# Side-chain replacements in a minibinder against a PAS domain protein

The target was a PAS domain-containing protein from Rhodospirillales. Its binding site spanned helices, strands and loops, with hydrophobic side chains lying among charged ones.

Target sequence: MFDVKQSASAFRDTIKSQPLARLYDYWVSKSRGGRLPSRAQIDPLDVPELLPIIFLVDVAWSRGEPDFRFRLVGSKITEIVGSDPTGRNFSSFYDDANLAPMTELYSRVARHGEPFVNNSSAPFSDKDFVKLARLLLPLSEDGEQVDMILGALVFENV

Starting binder, 63 residues: MKEELVKKFKEKVEEMIPDASPEAREAYEEYKKLGGNGDAIKETENGLKLFKFLNVVYAAMQQ

Backbone model:
């Protein structure tokens, strides 16, 4: 399992967006003994300035393969997307061009239990001209298997 | 600095919660009973209404 405290400084330096760095530091602060934080340790009232840009994804494992569903999505994200994806599986939300890349990306986070940060075009229908920074942070109830991903998106002003 | 923002946010939530939907108010009372544990803001209808209300509270603080 990823050792949150031992790996924190190297990964932390790769985060250029300040709101994303803040969420990362919060997530690190909730680790106990280097283990991944659980969902129960994450309190949205602790990070009010981030509420519009955070989201949660359920990770359901079947026969060693993960499946992803949006559980909760911040108001800035729903504004940009134009709808609230809460409750939808990735397969019902993403278009054909984005489903496989997004599923692969989240699958790597879920399998490795490691944080991830990048920049990309927005993976939503009719929004590929929008750029974003993305942070994905694994959560685990039992410290062994990732069961949820805490994410944040910072959108470029256009 | 973030402790001050969190304190002000929680105070603003208390100020504005009477204007929230009954479902959001019920979820907030459960959250308080559980000592602020994140599981209290569940991805149920009530918990989602509370989450959306919290977004409104933060936006109001920025005005």
């Amino acid at each position: 399992m990823f050792d949150v405290k031992q790996s924190a400084s190297a990964f932390r330096d790769t985060i250029k967006s300040q709101p994303l760095a803040r969420l990362y530091d919060y997530w690190v602060s909730k680790s106990r003994g280097g283990r991944l934080p659980s969902r129960a340790q994450i309190d949205p009232l602790d990070v009010p300035e981030l509420l519009p840009i955070i989201f949660l994804v359920d990770v359901a494992w079947s026969r060693g393969e993960p499946d992803f569903r949006f559980r909760l999505v911040g108001s800035k994200i729903t504004e940009i997307v134009g709808s609230d994806p809460t409750g939808r599986n990735f397969s019902s939300f993403y278009d054909d061009a984005n489903l496989a890349p997004m599923t692969e990306l989240y699958s790597r986070v879920a399998r490795h239990g490691e944080p991830f940060v990048n920049n990309s075009s927005a993976p939503f229908s009719d929004k590929d001209f929008v750029k974003l920074a993305r942070l994905l942070l694994p959560l685990s109830e039992d410290g062994e298997q990732v069961d949820m991903i805490l994410g944040a998106l910072v959108f470029e002003n256009v | 600095m973030k402790e001050e923002l969190v304190k002000k946010f929680k105070e603003k939530v208390e100020e504005m919660i009477p204007d929230a939907s009954p479902e959001a108010r019920e979820a907030y009372e459960e959250y308080k009973k559980l000592g602020g544990n994140g599981d209290a803001i569940k991805e149920t209808e009530n918990g989602l209404k509370l989450f959306k209300f919290l977004n409104v509270v933060y936006a109001a603080m920025q005005q």

All structures and effects on binding came from computational prediction, and none was measured. Each step made one replacement in the running best and was compared with it.

## Step 1: p.Lys42Ile

Binder Lys42, in helix 3, had no consistent contact with the target. With isoleucine, predicted affinity was much higher, and the replacement was kept. The new side chain lay against target Leu56 and Met148, probably covering a hydrophobic patch that lysine had left unused.

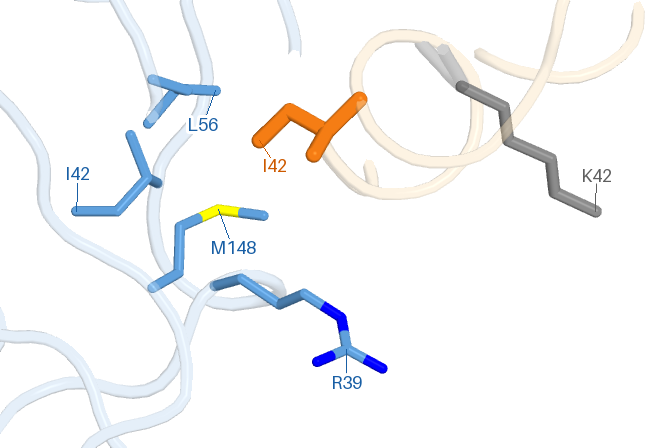
Close-up of p.Lys42Ile with target Arg39, Ile42, Leu56 and Met148, showing the old side chain in gray, the new in orange and target residues in blue. Throughout, dashed lines are the polar contacts of just the one model drawn; the description keeps to bonds found in a majority of the models.

## Step 2: p.Leu54Glu

Binder Leu54, in helix 4, rested on target Leu45. Glutamate was predicted to be severely damaging and was discarded. The variant could not be placed reliably on the target, perhaps because a charge had disrupted a hydrophobic contact.

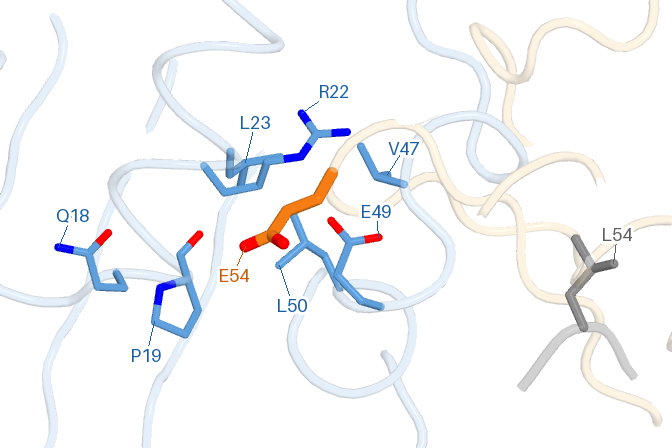
The p.Leu54Glu variant overlaid on the earlier pose, with target residues including Arg22, Val47 and Glu49.

## Step 3: p.Phe51Leu

Binder Phe51, in helix 4, touched target Leu51, Ile54, Leu72, Val73 and Gly74. The modelled interaction got far weaker with leucine, so phenylalanine stayed. Leucine met only target Pro44 and Leu72, and binder Asn55 lost a hydrogen bond to target Ser75. The smaller side chain apparently underfilled the space.

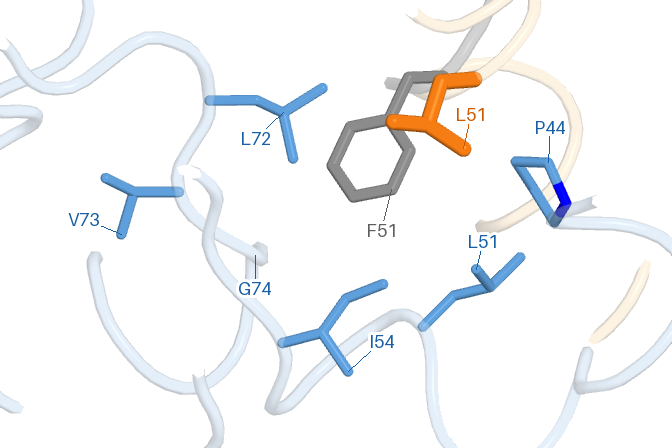
Close-up of p.Phe51Leu with target Pro44, Leu51, Ile54 and Leu72 to Gly74.

## Step 4: p.Val6Trp

Binder Val6, in helix 1, sat against target Asp46 and Pro48. Tryptophan was predicted to be deleterious and was dropped. It hydrogen-bonded to the backbone of target Leu45, but both it and binder Leu5 lost touch with target Pro48, suggesting that its bulk disturbed the fit.

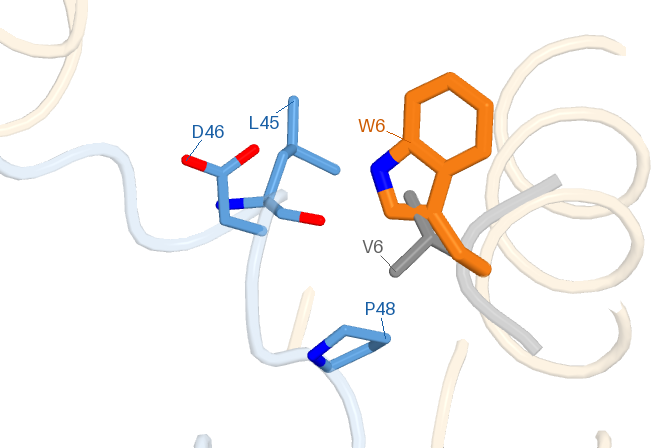
Close-up of p.Val6Trp with target Leu45, Asp46 and Pro48.

## Step 5: p.Phe51Met

Methionine replaced the binder ring that lay against target Leu51, Ile54 and Leu72 to Gly74. Predicted affinity was much lower, and the running best stood. Methionine reached target Pro44, Leu51 and Leu72 but missed Ile54, Val73 and Gly74, so a flexible chain seemed a poor substitute for a broad ring.

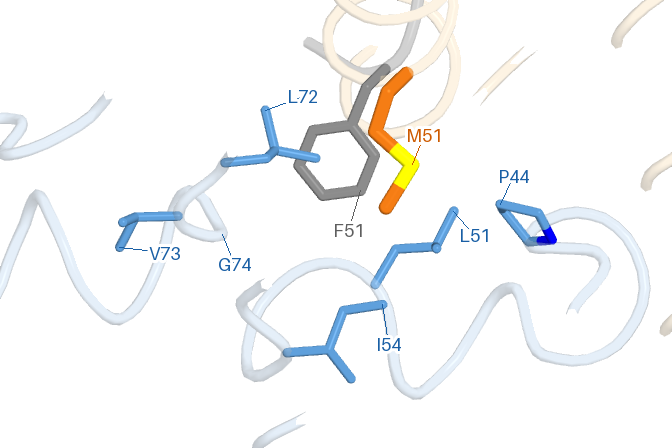
Close-up of p.Phe51Met with target Pro44, Leu51, Ile54 and Leu72 to Gly74.

## Step 6: p.Leu54Gln

Binder Leu54, the partner of target Leu45, became glutamine. The predicted effect was strongly negative, and leucine remained. Again no reliable binding arrangement emerged. Since glutamine is polar but uncharged, charge alone was unlikely to explain the glutamate result.

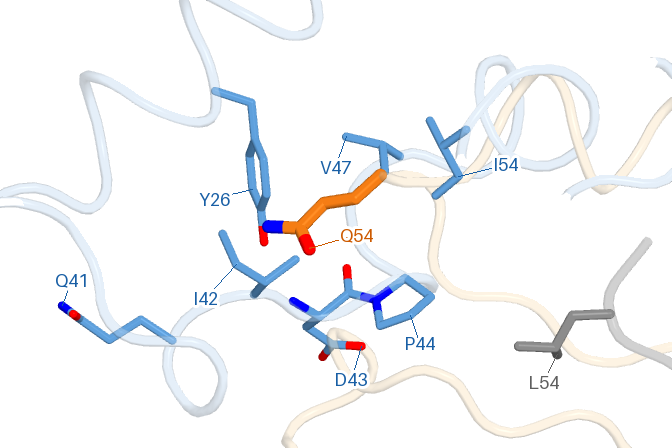
The p.Leu54Gln variant overlaid on the earlier pose, with target residues including Ile42, Asp43 and Pro44.

## Step 7: p.Glu43Met

Binder Glu43, in helix 3, formed salt bridges with target Arg39 and Arg71. Methionine was predicted to be beneficial and joined the running best. It lay along both arginines, while binder Asp39 gained a salt bridge to target Arg39. Arginine has a hydrocarbon stem, and covering it may have been worth more than the original charge pairing.

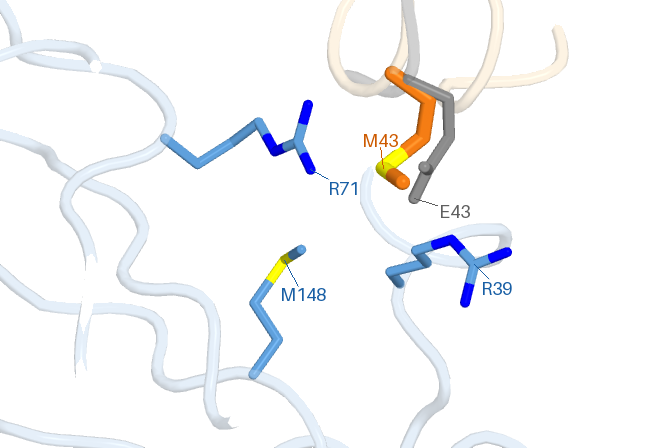
Close-up of p.Glu43Met with target Arg39, Arg71 and Met148.

## Step 8: p.Gly38Pro

Binder Gly38, in helix 3, only grazed target Ala40 and Ile42 to Pro44. The modelled interaction got stronger with proline, which was carried forward. Its ring settled against target Ala40, Ile42 and Asp43. The added surface, and possibly a stiffer backbone, seemed to outweigh small packing losses elsewhere.

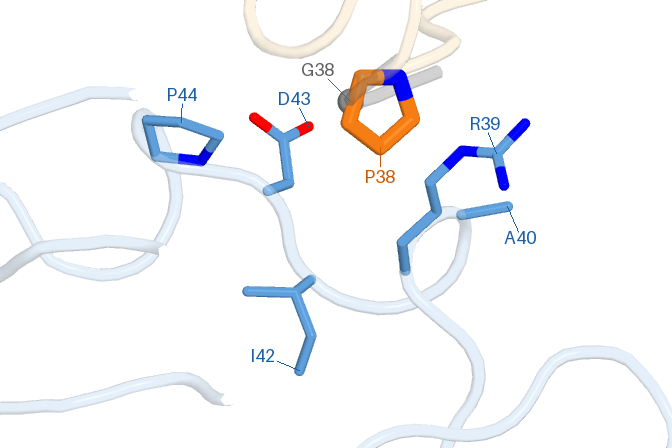
Close-up of p.Gly38Pro with target Arg39, Ala40 and Ile42 to Pro44.

## Step 9: p.Phe9Trp

Binder Phe9, in helix 1, contacted target Leu45, Pro48 and Leu51. With tryptophan, predicted affinity was lower, so phenylalanine was retained. The larger ring kept those partners and hydrogen-bonded to the backbone of target Leu45. However, binder Leu5 and Val6 lost contacts, as though their helix had been nudged away.

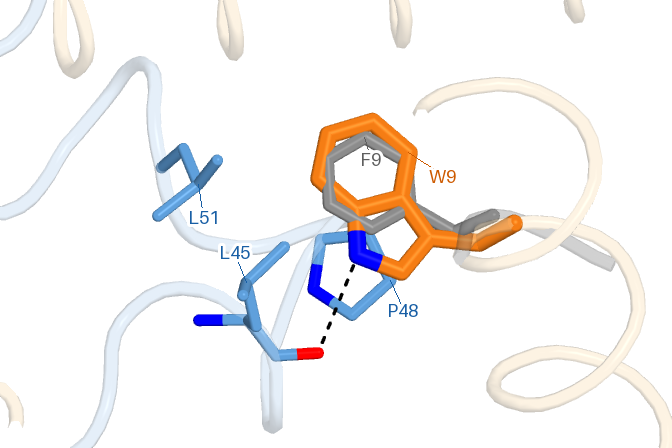
Close-up of p.Phe9Trp with target Leu45, Pro48 and Leu51.

## Step 10: p.Lys2Glu

Binder Lys2, in helix 1, lay against target Arg22, bringing positive charges together. Glutamate was predicted to be neutral and was not adopted. It found no lasting partner, so the opposite charge yielded no salt bridge.

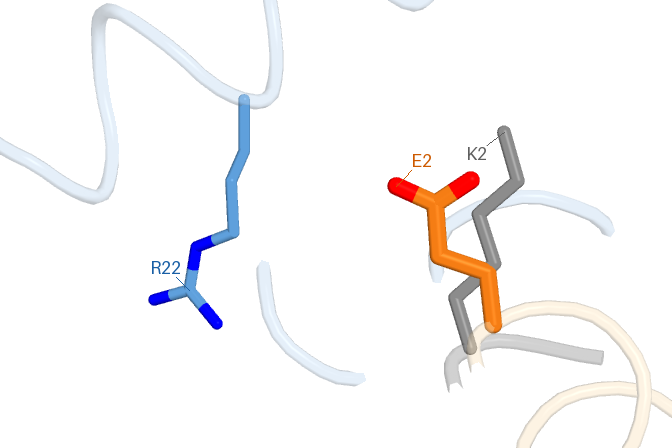
Close-up of p.Lys2Glu with target Arg22.

## Step 11: p.Phe51Met

Methionine was tried again in the updated binder, where Phe51 touched target Ile54 and Leu72 to Gly74. It was predicted to be highly deleterious and was rejected. Contacts with target Ile54, Val73 and Gly74 vanished as before, along with the salt bridge from binder Lys52 to target Asp84. The ring's shape still appeared to matter.

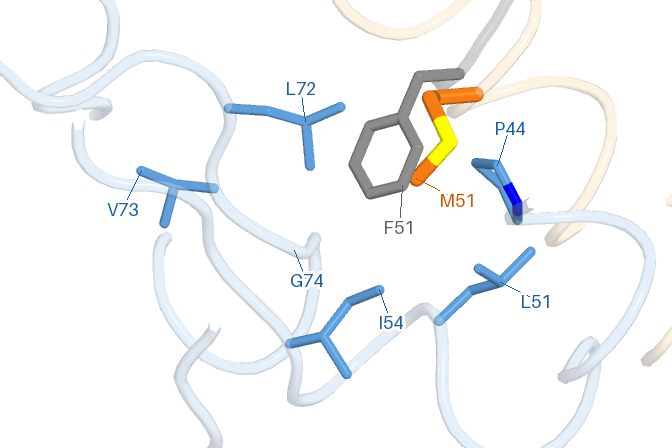
Close-up of p.Phe51Met with target Pro44, Leu51, Ile54 and Leu72 to Gly74.

## Step 12: p.Ile42Ala

Binder Ile42 nestled against target Leu56, Arg71 and Met148. Alanine made the modelled interaction much weaker, and isoleucine stayed. The methyl group merely brushed target Arg71 and Leu72, suggesting that this position needed enough nonpolar bulk to cover the hydrophobic patch.

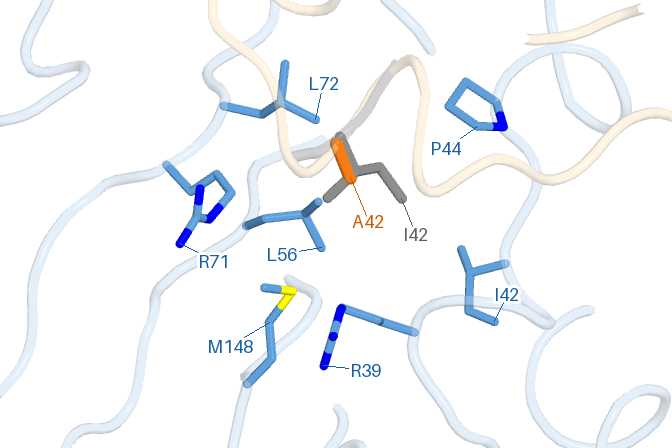
Close-up of p.Ile42Ala with target residues including Leu56, Arg71, Leu72 and Met148.

## Step 13: p.Met43Tyr

Binder Met43 lay along target Arg39 and Arg71. The predicted effect of tyrosine was negative, so it was set aside. Tyrosine kept both partners, hydrogen-bonded to target Arg39 and reached target Met148. These contacts did not explain the decline.

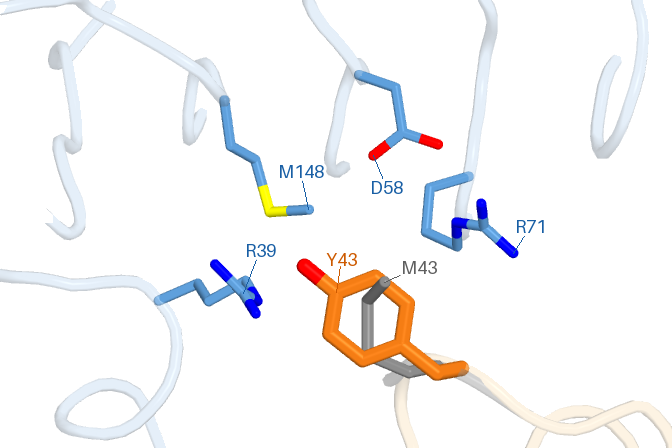
Close-up of p.Met43Tyr with target Arg39, Asp58, Arg71 and Met148.

## Step 14: p.Leu48Val

Binder Leu48, in helix 4, touched target Leu72 and Thr86. Valine was predicted to be tolerated, with no clear gain, and leucine was kept. The shorter side chain reached the same partners, which probably explained the similar result.

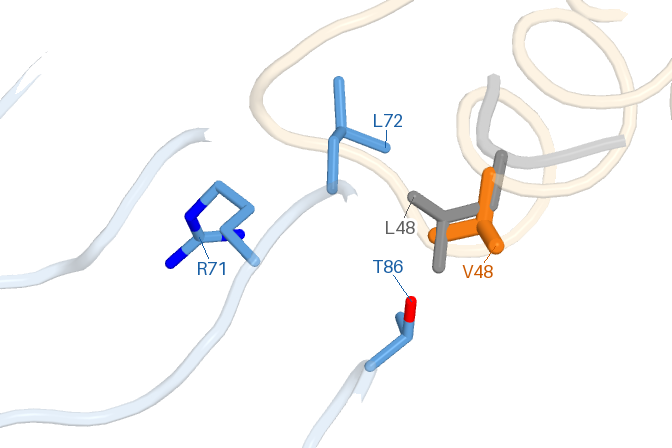
Close-up of p.Leu48Val with target Arg71, Leu72 and Thr86.

## Step 15: p.Lys2Ala

Binder Lys2, beside target Arg22, was shortened to alanine. Predicted affinity was essentially unchanged, as was the running best. Alanine hardly reached the arginine, and together with the glutamate result this suggested that the position contributed little.

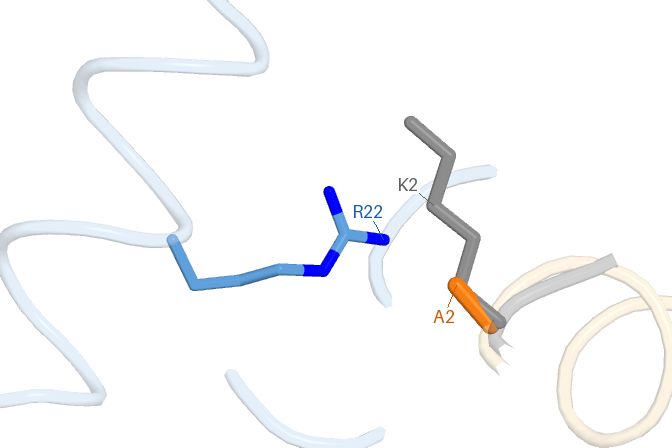
Close-up of p.Lys2Ala with target Arg22.

## Step 16: p.Leu54Trp

Tryptophan replaced binder Leu54, which rested on target Leu45. It was predicted to be very damaging and was discarded. It touched target Pro44 and Leu45, but binder Ile41 lost target Pro44, and binder Lys10 lost its salt bridge to target Asp46. Crowding was a plausible cause, implying that size mattered here as well as hydrophobicity.

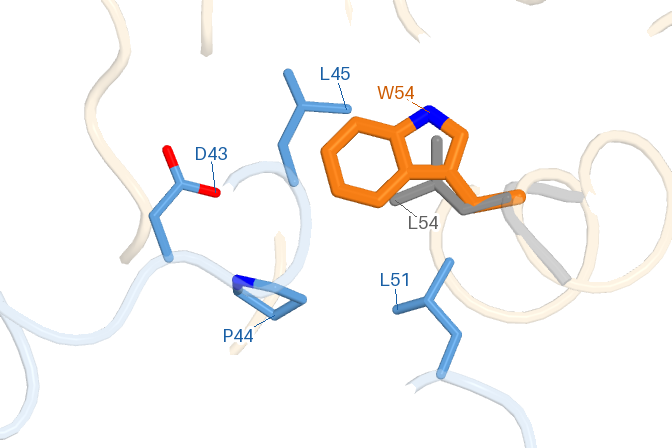
Close-up of p.Leu54Trp with target Asp43, Pro44, Leu45 and Leu51.

## The final design

The best design combined p.Lys42Ile, p.Glu43Met and p.Gly38Pro, all in helix 3. Its predicted affinity was far higher than that of the starting binder, and its interface was modelled with confidence.

Final sequence: MKEELVKKFKEKVEEMIPDASPEAREAYEEYKKLGGNPDAIIMTENGLKLFKFLNVVYAAMQQ

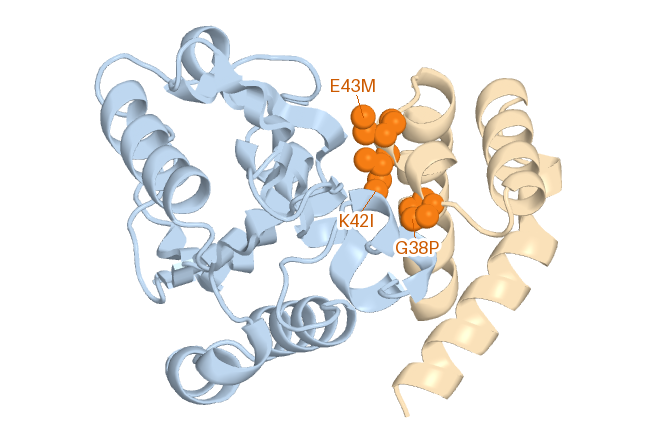
The final complex, with the target in pale blue, the binder in pale orange and the changed side chains as orange spheres.

## What this target wants from a binder

The predictions favored well-fitted nonpolar side chains, above all at binder positions 42, 51 and 54. These were isoleucine against target Leu56 and Met148, phenylalanine against target Ile54 and Leu72 to Gly74, and leucine against target Leu45. Binder Met43 along the target arginines and binder Pro38 against target Ala40, Ile42 and Asp43 added smaller predicted gains.

Binder Tyr31, Asp39, Lys52 and Asn55 supplied polar contacts but were never replaced, so their value remained untested. Binder position 2 was indifferent to the replacements tried, and position 48 accepted leucine or valine.

The predictions argued against shrinking binder position 42, giving up the ring at 51, putting polar residues at 54, or introducing tryptophan at 6, 9 or 54. An extra hydrogen bond from a bulkier side chain, as with tyrosine at 43, was no guarantee of higher predicted affinity.